# Lecture notes: a helical minibinder on an AfsR/SARP-family regulator

The target is a transcriptional regulator of the AfsR/SARP family from Micromonosporaceae; the sequence used here may be one domain of it.

Target sequence: MTVQFRVLGPPEVVRNGRVVPLGGPKQQALLALFLLRPNRFVAAGWLVDALWDARPPASAQTTLRTYVAGLRRAVEPQRSHREPARVLRSHPRGYELRVDADAVDADGVLGG

The binder is a minibinder of 77 residues, built mostly from helices.

Starting binder sequence: SLSEDELQSLPLNVNKKKLEVYIEKLEETKDPKKIKKYTKIINALIKSEDNVDPSRPRAKEYKKLVKKAKKLLKKLQ

The site on the target combines helix surface with nearby loops. Greasy side chains such as Leu36 and Trp46 lie close to acidic ones, Asp49 and Asp53. In the starting model, helix 1 of the binder does most of the work. Its Leu10 rests against the target's Pro25 and Ala29, its Val14 against Ala50, and its Val21 and Tyr22 against Leu36. Binder Lys17 and Arg58 both form salt bridges with the target's Asp49. Structures and changes in binding alike are computed here, not measured, and whether any design really binds is unknown. Each step alters the parent, meaning the best design so far.

1. The first change is V21H, in helix 1 of the binder. In the parent, Val21 packs against the target's Leu36, a greasy pair. With histidine there, the binder is predicted to bind more weakly, so the parent stays. The model does not place His21 reliably, so its contacts cannot be read and offer no explanation.

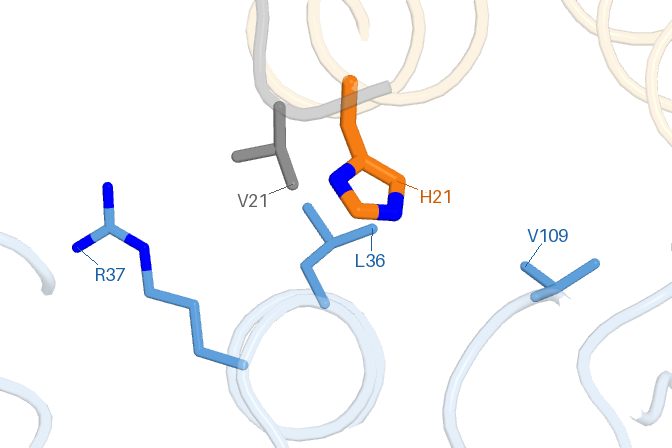
Close-up of V21H, with the old side chain in gray, the new one in orange and the target's Leu36, Arg37 and Val109 in blue. The close-ups each come from a single predicted structure, whose polar contacts are dashed; the text goes by what most predictions agree on, which may be fewer bonds.

2. The next change is A44E, in helix 2. Ala44 has no steady contact with the target. The variant is predicted to bind far more tightly and becomes the parent. Glu44 does not touch the target either, but the binder's pose shifts: Leu2 now meets the target's Pro25, Ser9 hydrogen-bonds to Asp53, and Leu10 reaches Leu51. Asn13 gives up its hydrogen bonds to Asp49. Any benefit from the new charge must be indirect, and the contacts do not show how it arises.

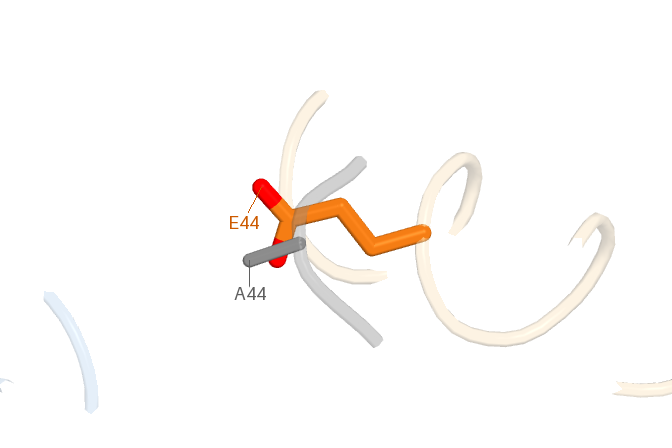
Close-up of A44E, where no target residue is close enough to be drawn.

3. This step combines V21H/E28K/T39S. Val21 packs against the target's Leu36, while Glu28 in helix 1 and Thr39 in helix 2 touch nothing on the target. The set is predicted to destabilize the complex badly, and the parent is kept. His21 still packs on Leu36, and Val14 gains Leu33, but the pose moves. Leu2 loses Pro25, Ser9 loses its hydrogen bond to Asp53, and Lys17 no longer packs on Asp49. Those losses may account for the drop, though no single change can be blamed.

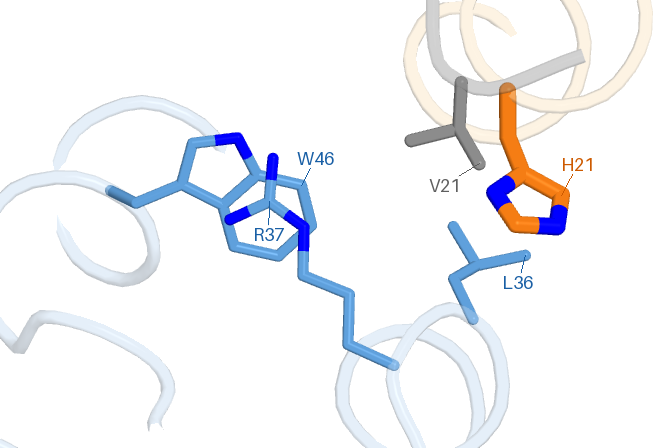
Close-up of V21H in the V21H/E28K/T39S variant, with the target's Leu36, Arg37 and Trp46.

4. Here the changes are N13P/K18Y/K37W. In the parent, Asn13 packs on the target's Ala50 and Lys18 on Leu36, both from helix 1. Lys37, in helix 2, packs on Gly108 and hydrogen-bonds to the backbone of Asp107 and Gly108. Predicted affinity decreases greatly, so the parent stands. None of the new side chains is placed with confidence. Losing two positive charges may hurt beside a target site with several acids, but the three changes cannot be separated.

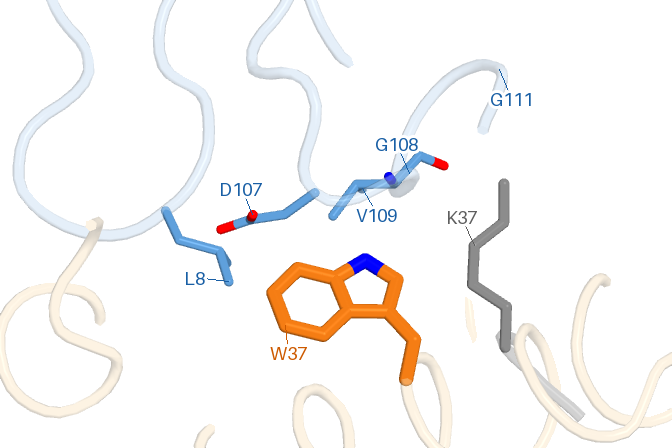
Close-up of K37W, with the target's Leu8, Asp107, Gly108, Val109 and Gly111.

5. The changes are P11N/V21H/E49F. Pro11 in helix 1 and Glu49 in helix 2 have no steady target contact in this parent; Val21 again sits on the target's Leu36. This variant is predicted to bind more tightly and is carried forward. His21 keeps the packing on Leu36, while Asn11 and Phe49 stay clear of the target. Leu7 gains the target's Pro25, and Glu24 loses a salt bridge with Arg37. The added greasy contact from Leu7 may help, but the credit cannot be assigned to any one change.

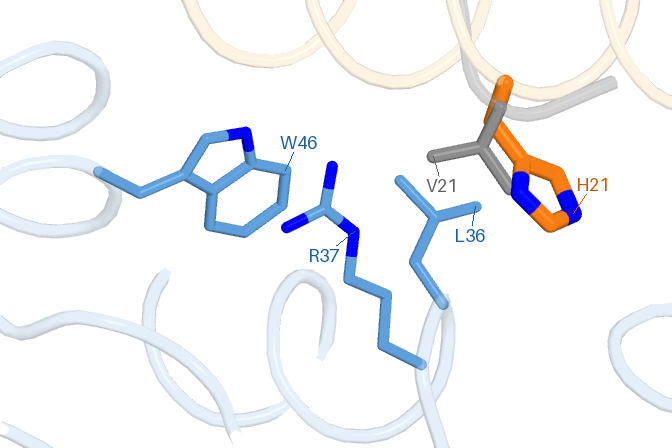
Close-up of V21H in the P11N/V21H/E49F variant, with the target's Leu36, Arg37 and Trp46.

6. A single change, L65I, falls in helix 3, where Leu65 makes no steady contact with the target. Predicted affinity stays about the same, and the parent is retained. Ile65 makes no target contact either. The two side chains are equally greasy and equal in size, which probably explains why so little happens.

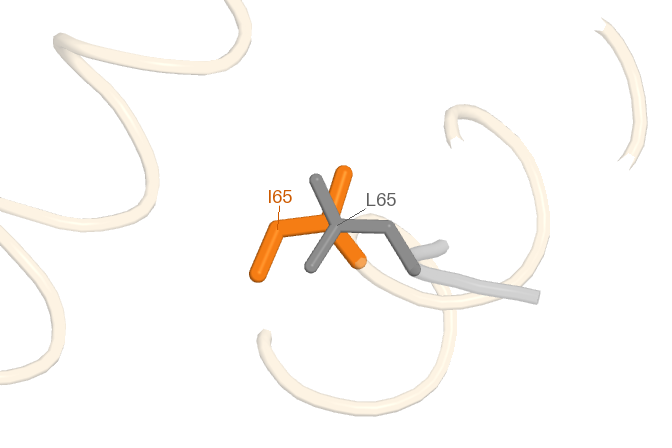
Close-up of L65I, where no target residue is close enough to be drawn.

7. Now come L2W/K17Y/P57N. Leu2 packs on the target's Pro25 and Lys26, and Pro57, in a loop, on Asp53. Lys17 lies against Leu33, Trp46, Asp49 and Ala50 and forms a salt bridge with Asp49. The trio is predicted to bind far more weakly, and the parent remains. Trp2 keeps Leu2's contacts, and Asn57 adds a hydrogen bond to Asp53. Tyr17 keeps the greasy neighbors but loses Asp49. Elsewhere the shifted pose trades contacts, and Arg58 loses its hydrogen bond to the backbone of Asp49. A likely contributor is that neutral tyrosine cannot replace lysine's charge opposite Asp49.

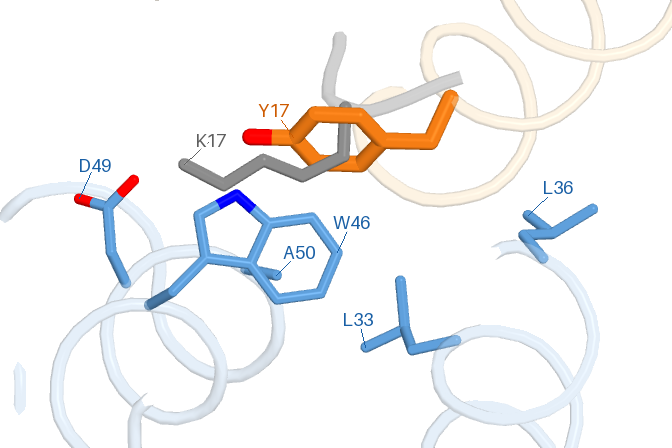
Close-up of K17Y, with the target's Leu33, Leu36, Trp46, Asp49 and Ala50.

8. The changes L7W/P57T/R58Y touch both ends of the interface. Leu7 packs on the target's Pro25 and Pro57 on Asp53. Arg58 makes salt bridges with Asp49 and Asp53, hydrogen-bonds to the backbone of Asp49, and packs on Ala54. The complex is predicted to be strongly destabilized; the parent does not change. Trp7 still meets Pro25, but Thr57 makes only slight contact with Asp53 and Ala54. Tyr58 keeps Ala54 and a hydrogen bond to Asp49, without any salt bridge. Loss of arginine's positive charge between two acids is a plausible part of the cause.

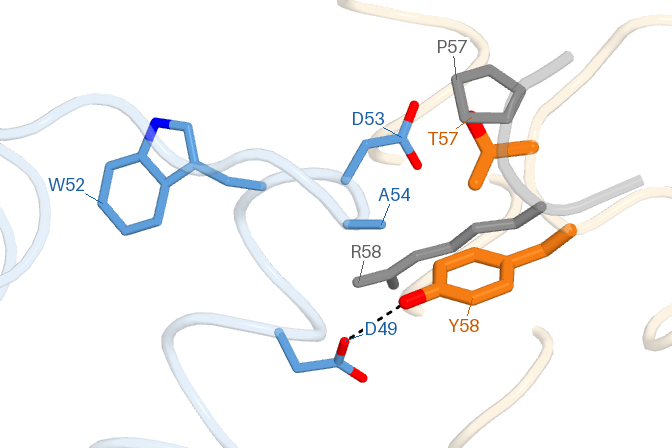
Close-up of P57T and R58Y, with the target's Asp49, Trp52, Asp53 and Ala54.

9. The set L26A/E28K/T39S lies away from the target: none of the old residues, in helices 1 and 2, makes a steady contact. The result is predicted to bind more tightly, and it becomes the new parent. The replacements do not touch the target either. Instead, Val14 gains the target's Ala29, and Lys18 gains packing on Phe5 and a hydrogen bond to the backbone of Arg6. These gains fit the improvement, but the contacts do not show which change brings them about.

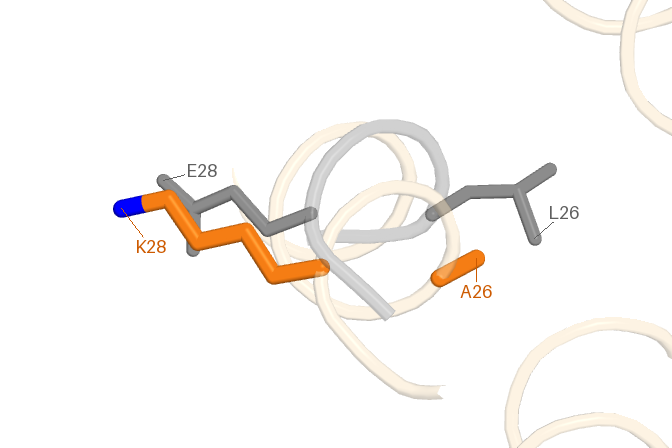
Close-up of L26A and E28K, where no target residue is close enough to be drawn.

10. In Y38L, the change is in helix 2, where Tyr38 only grazes the target's Val109. Predicted affinity decreases, so the parent is kept. Leu38 actually packs more fully on Val109, and Tyr22 gains Leu110. Against that, Val14 loses Ala29, and Lys18 loses Phe5 and its hydrogen bond to the backbone of Arg6. The extra greasy contact probably does not repay those losses.

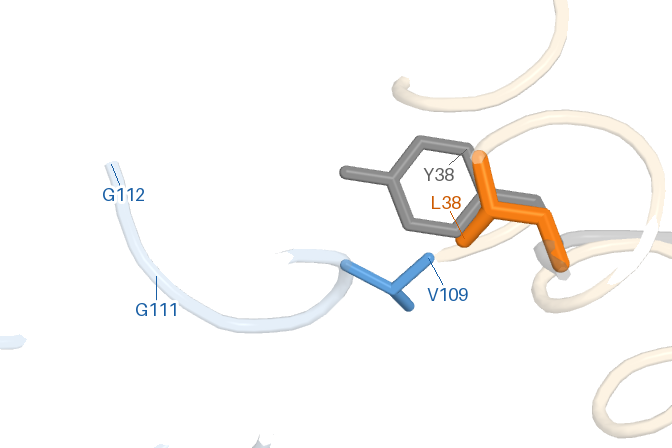
Close-up of Y38L, with the target's Val109, Gly111 and Gly112.

11. Three neighbors in helix 2 change together: K37L/Y38E/I41V. Lys37 packs on the target's Gly108 and hydrogen-bonds to its backbone, Tyr38 brushes Val109, and Ile41 packs on Val7 and Val109. The variant is predicted to bind about as well as the parent, which stays in place. Leu37 and Glu38 make no steady contact. Val41 holds Val7 and exchanges Val109 for Leu110, which Lys40 also reaches; Lys18 loses a hydrogen bond to the backbone of Gly9. Small gains and losses may simply balance.

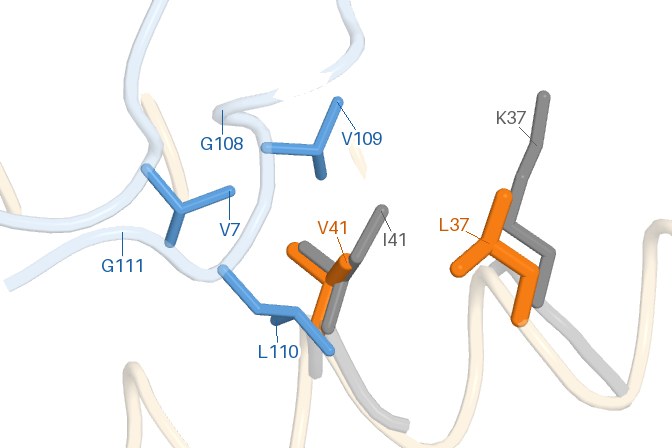
Close-up of K37L and I41V, with the target's Val7, Gly108, Val109, Leu110 and Gly111.

12. The changes L7V/S9K/K18D are all in helix 1. Leu7 packs on the target's Pro25, and Ser9 hydrogen-bonds to Asp53. Lys18 packs on Phe5, Val7 and Leu36 and hydrogen-bonds to the backbone of Arg6, Val7 and Gly9. Together the changes are predicted to weaken binding severely, and the parent holds. The new side chains have no reliable placement. At position 18, a short acid lacks lysine's reach and reverses its charge, which may contribute.

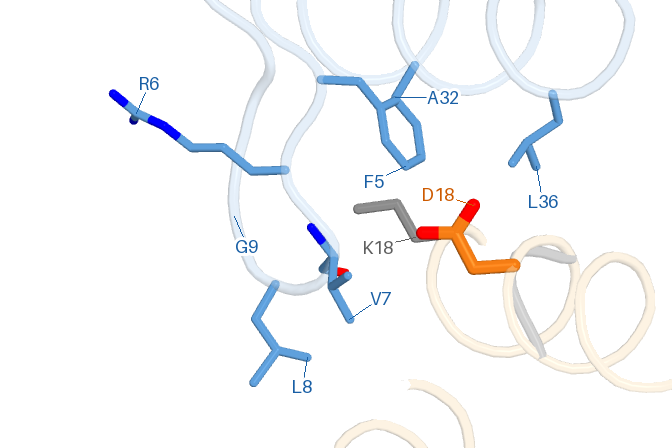
Close-up of K18D, laid onto the earlier design's pose, with the target's Phe5, Arg6, Val7, Leu8, Gly9, Ala32 and Leu36.

13. This step makes N13K/K17V/I41L. Asn13 packs on the target's Ala50. Lys17 packs on Leu33, Trp46 and Ala50 and pairs with Asp49, while Ile41 covers Val7 and Val109. Predicted affinity drops sharply; the parent is unchanged. Lys13 gains a salt bridge with Asp53 and hydrogen bonds to the backbone of Ala50 and Trp52. Val17 keeps greasy contacts but not Asp49, and Leu41 moves to Leu8. The pose shifts, and Lys18 loses Phe5 and its hydrogen bonds to the backbone of Arg6 and Gly9. Uncharged valine cannot pair with Asp49, a likely part of the cost.

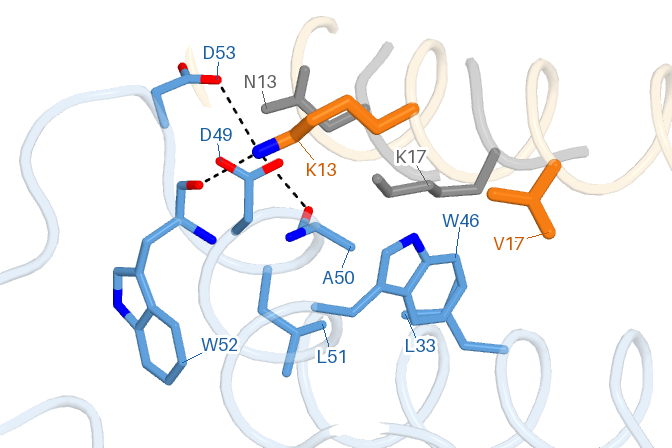
Close-up of N13K and K17V, with the target's Leu33, Trp46, Asp49, Ala50, Leu51, Trp52 and Asp53.

14. L45A is a single change in helix 2, where Leu45 packs on the target's Val7. The shortened side chain is predicted to destabilize the complex, and the parent stays. Ala45 no longer reaches the target. Val14 also loses Ala29, and Lys18 loses Phe5 and the backbone of Arg6. Alanine is probably too small to fill leucine's place against Val7.

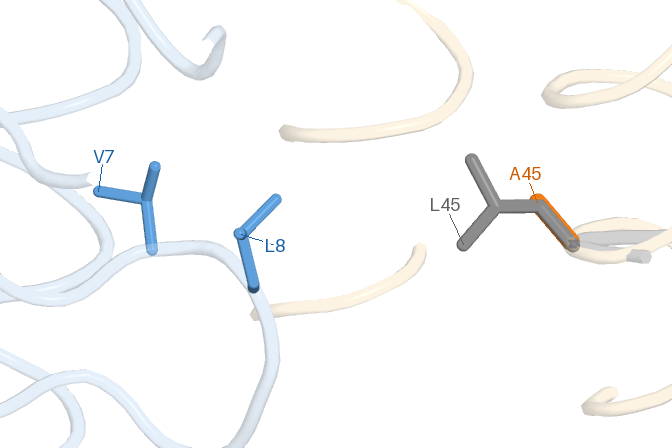
Close-up of L45A, with the target's Val7 and Leu8.

15. N15Q lengthens a polar side chain in helix 1. Asn15 lies at the edge of contact with the target's Val7 and Leu8. The longer version is predicted to bind more weakly, leaving the parent as it was. Gln15 makes no steady contact, and Lys18 loses Phe5 and its hydrogen bonds to the backbone of Arg6 and Val7. The extra length may fit poorly here, since the polarity is much the same.

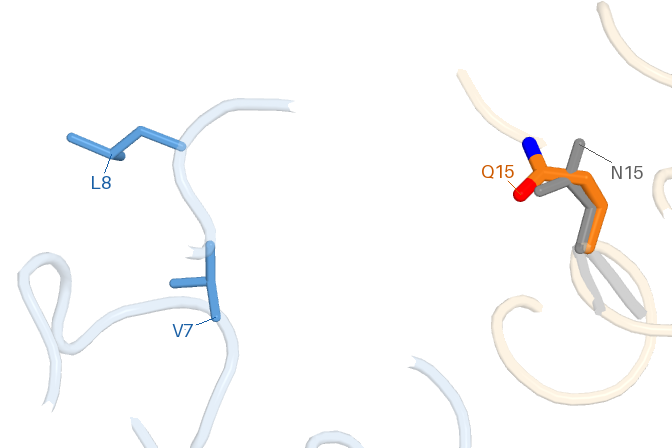
Close-up of N15Q, with the target's Val7 and Leu8.

16. The changes are L2I/N13H/P57D. Leu2 packs on the target's Pro25 and Lys26, Asn13 on Ala50, and Pro57 on Asp53. The variant is predicted to bind much more weakly and is set aside. Ile2 keeps only Pro25. His13 holds Ala50 and gains packing and a hydrogen bond at Asp53, while Asp57 forms a salt bridge with the target's Arg55. Val14 loses Ala29, Lys18 loses the backbone of Gly9, and Arg58 loses the backbone of Asp49. A new negative charge near the target's own acids may outweigh the pairing with Arg55.

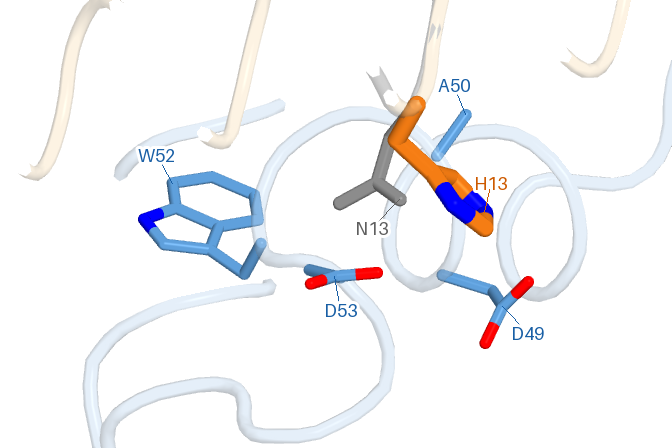
Close-up of N13H, with the target's Asp49, Ala50, Trp52 and Asp53.

The best design overall is the one from step 9, carrying A44E, P11N/V21H/E49F and L26A/E28K/T39S. It is predicted to bind far more tightly than the starting binder.

Final binder sequence: SLSEDELQSLNLNVNKKKLEHYIEKAEKTKDPKKIKKYSKIINELIKSFDNVDPSRPRAKEYKKLVKKAKKLLKKLQ

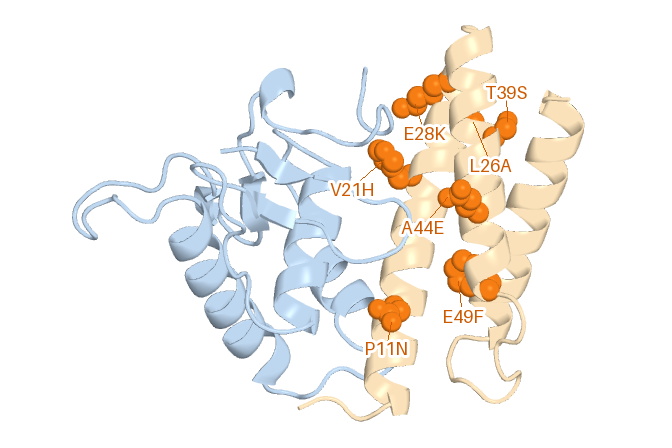
The whole final complex, with the target in pale blue, the binder in pale orange and the side chains that differ from the start as orange spheres.

What does this target want from a binder? The predictions favor positive charge facing its acids: Lys17 at Asp49, and Arg58 at Asp49 and Asp53. Every variant that neutralizes either position fares far worse, though always alongside other changes. They also favor a long, positively charged side chain at 18, where lysine spans Leu36, Phe5 and the loop backbone; tyrosine and aspartate appear only in losing sets.

Greasy side chains suit the flanks. Leu2, Leu7 and Leu10 cover the region around Pro25, and Leu45 covers Val7, where trimming to alanine costs predicted affinity by itself. Bulkier is not clearly better: tryptophan at 2 or 7 keeps the main contact, yet the sets containing it lose. At 41, valine belongs to a neutral set and leucine to a losing one.

Compact asparagine is favored at 15, and probably at 13, where proline, lysine and histidine all come in losing sets. Pro57 is likewise best left alone on present evidence. Position 21 depends on context: histidine hurts the starting design but belongs to a later winning set. Lys37 looks dispensable, since a set with leucine there holds steady.

Avoid placing acids near Asp49 and Asp53, and do not assume that a new contact pays for those it displaces. Finally, test positions away from the target too: A44E gives a large predicted gain without touching it, while L65I changes almost nothing.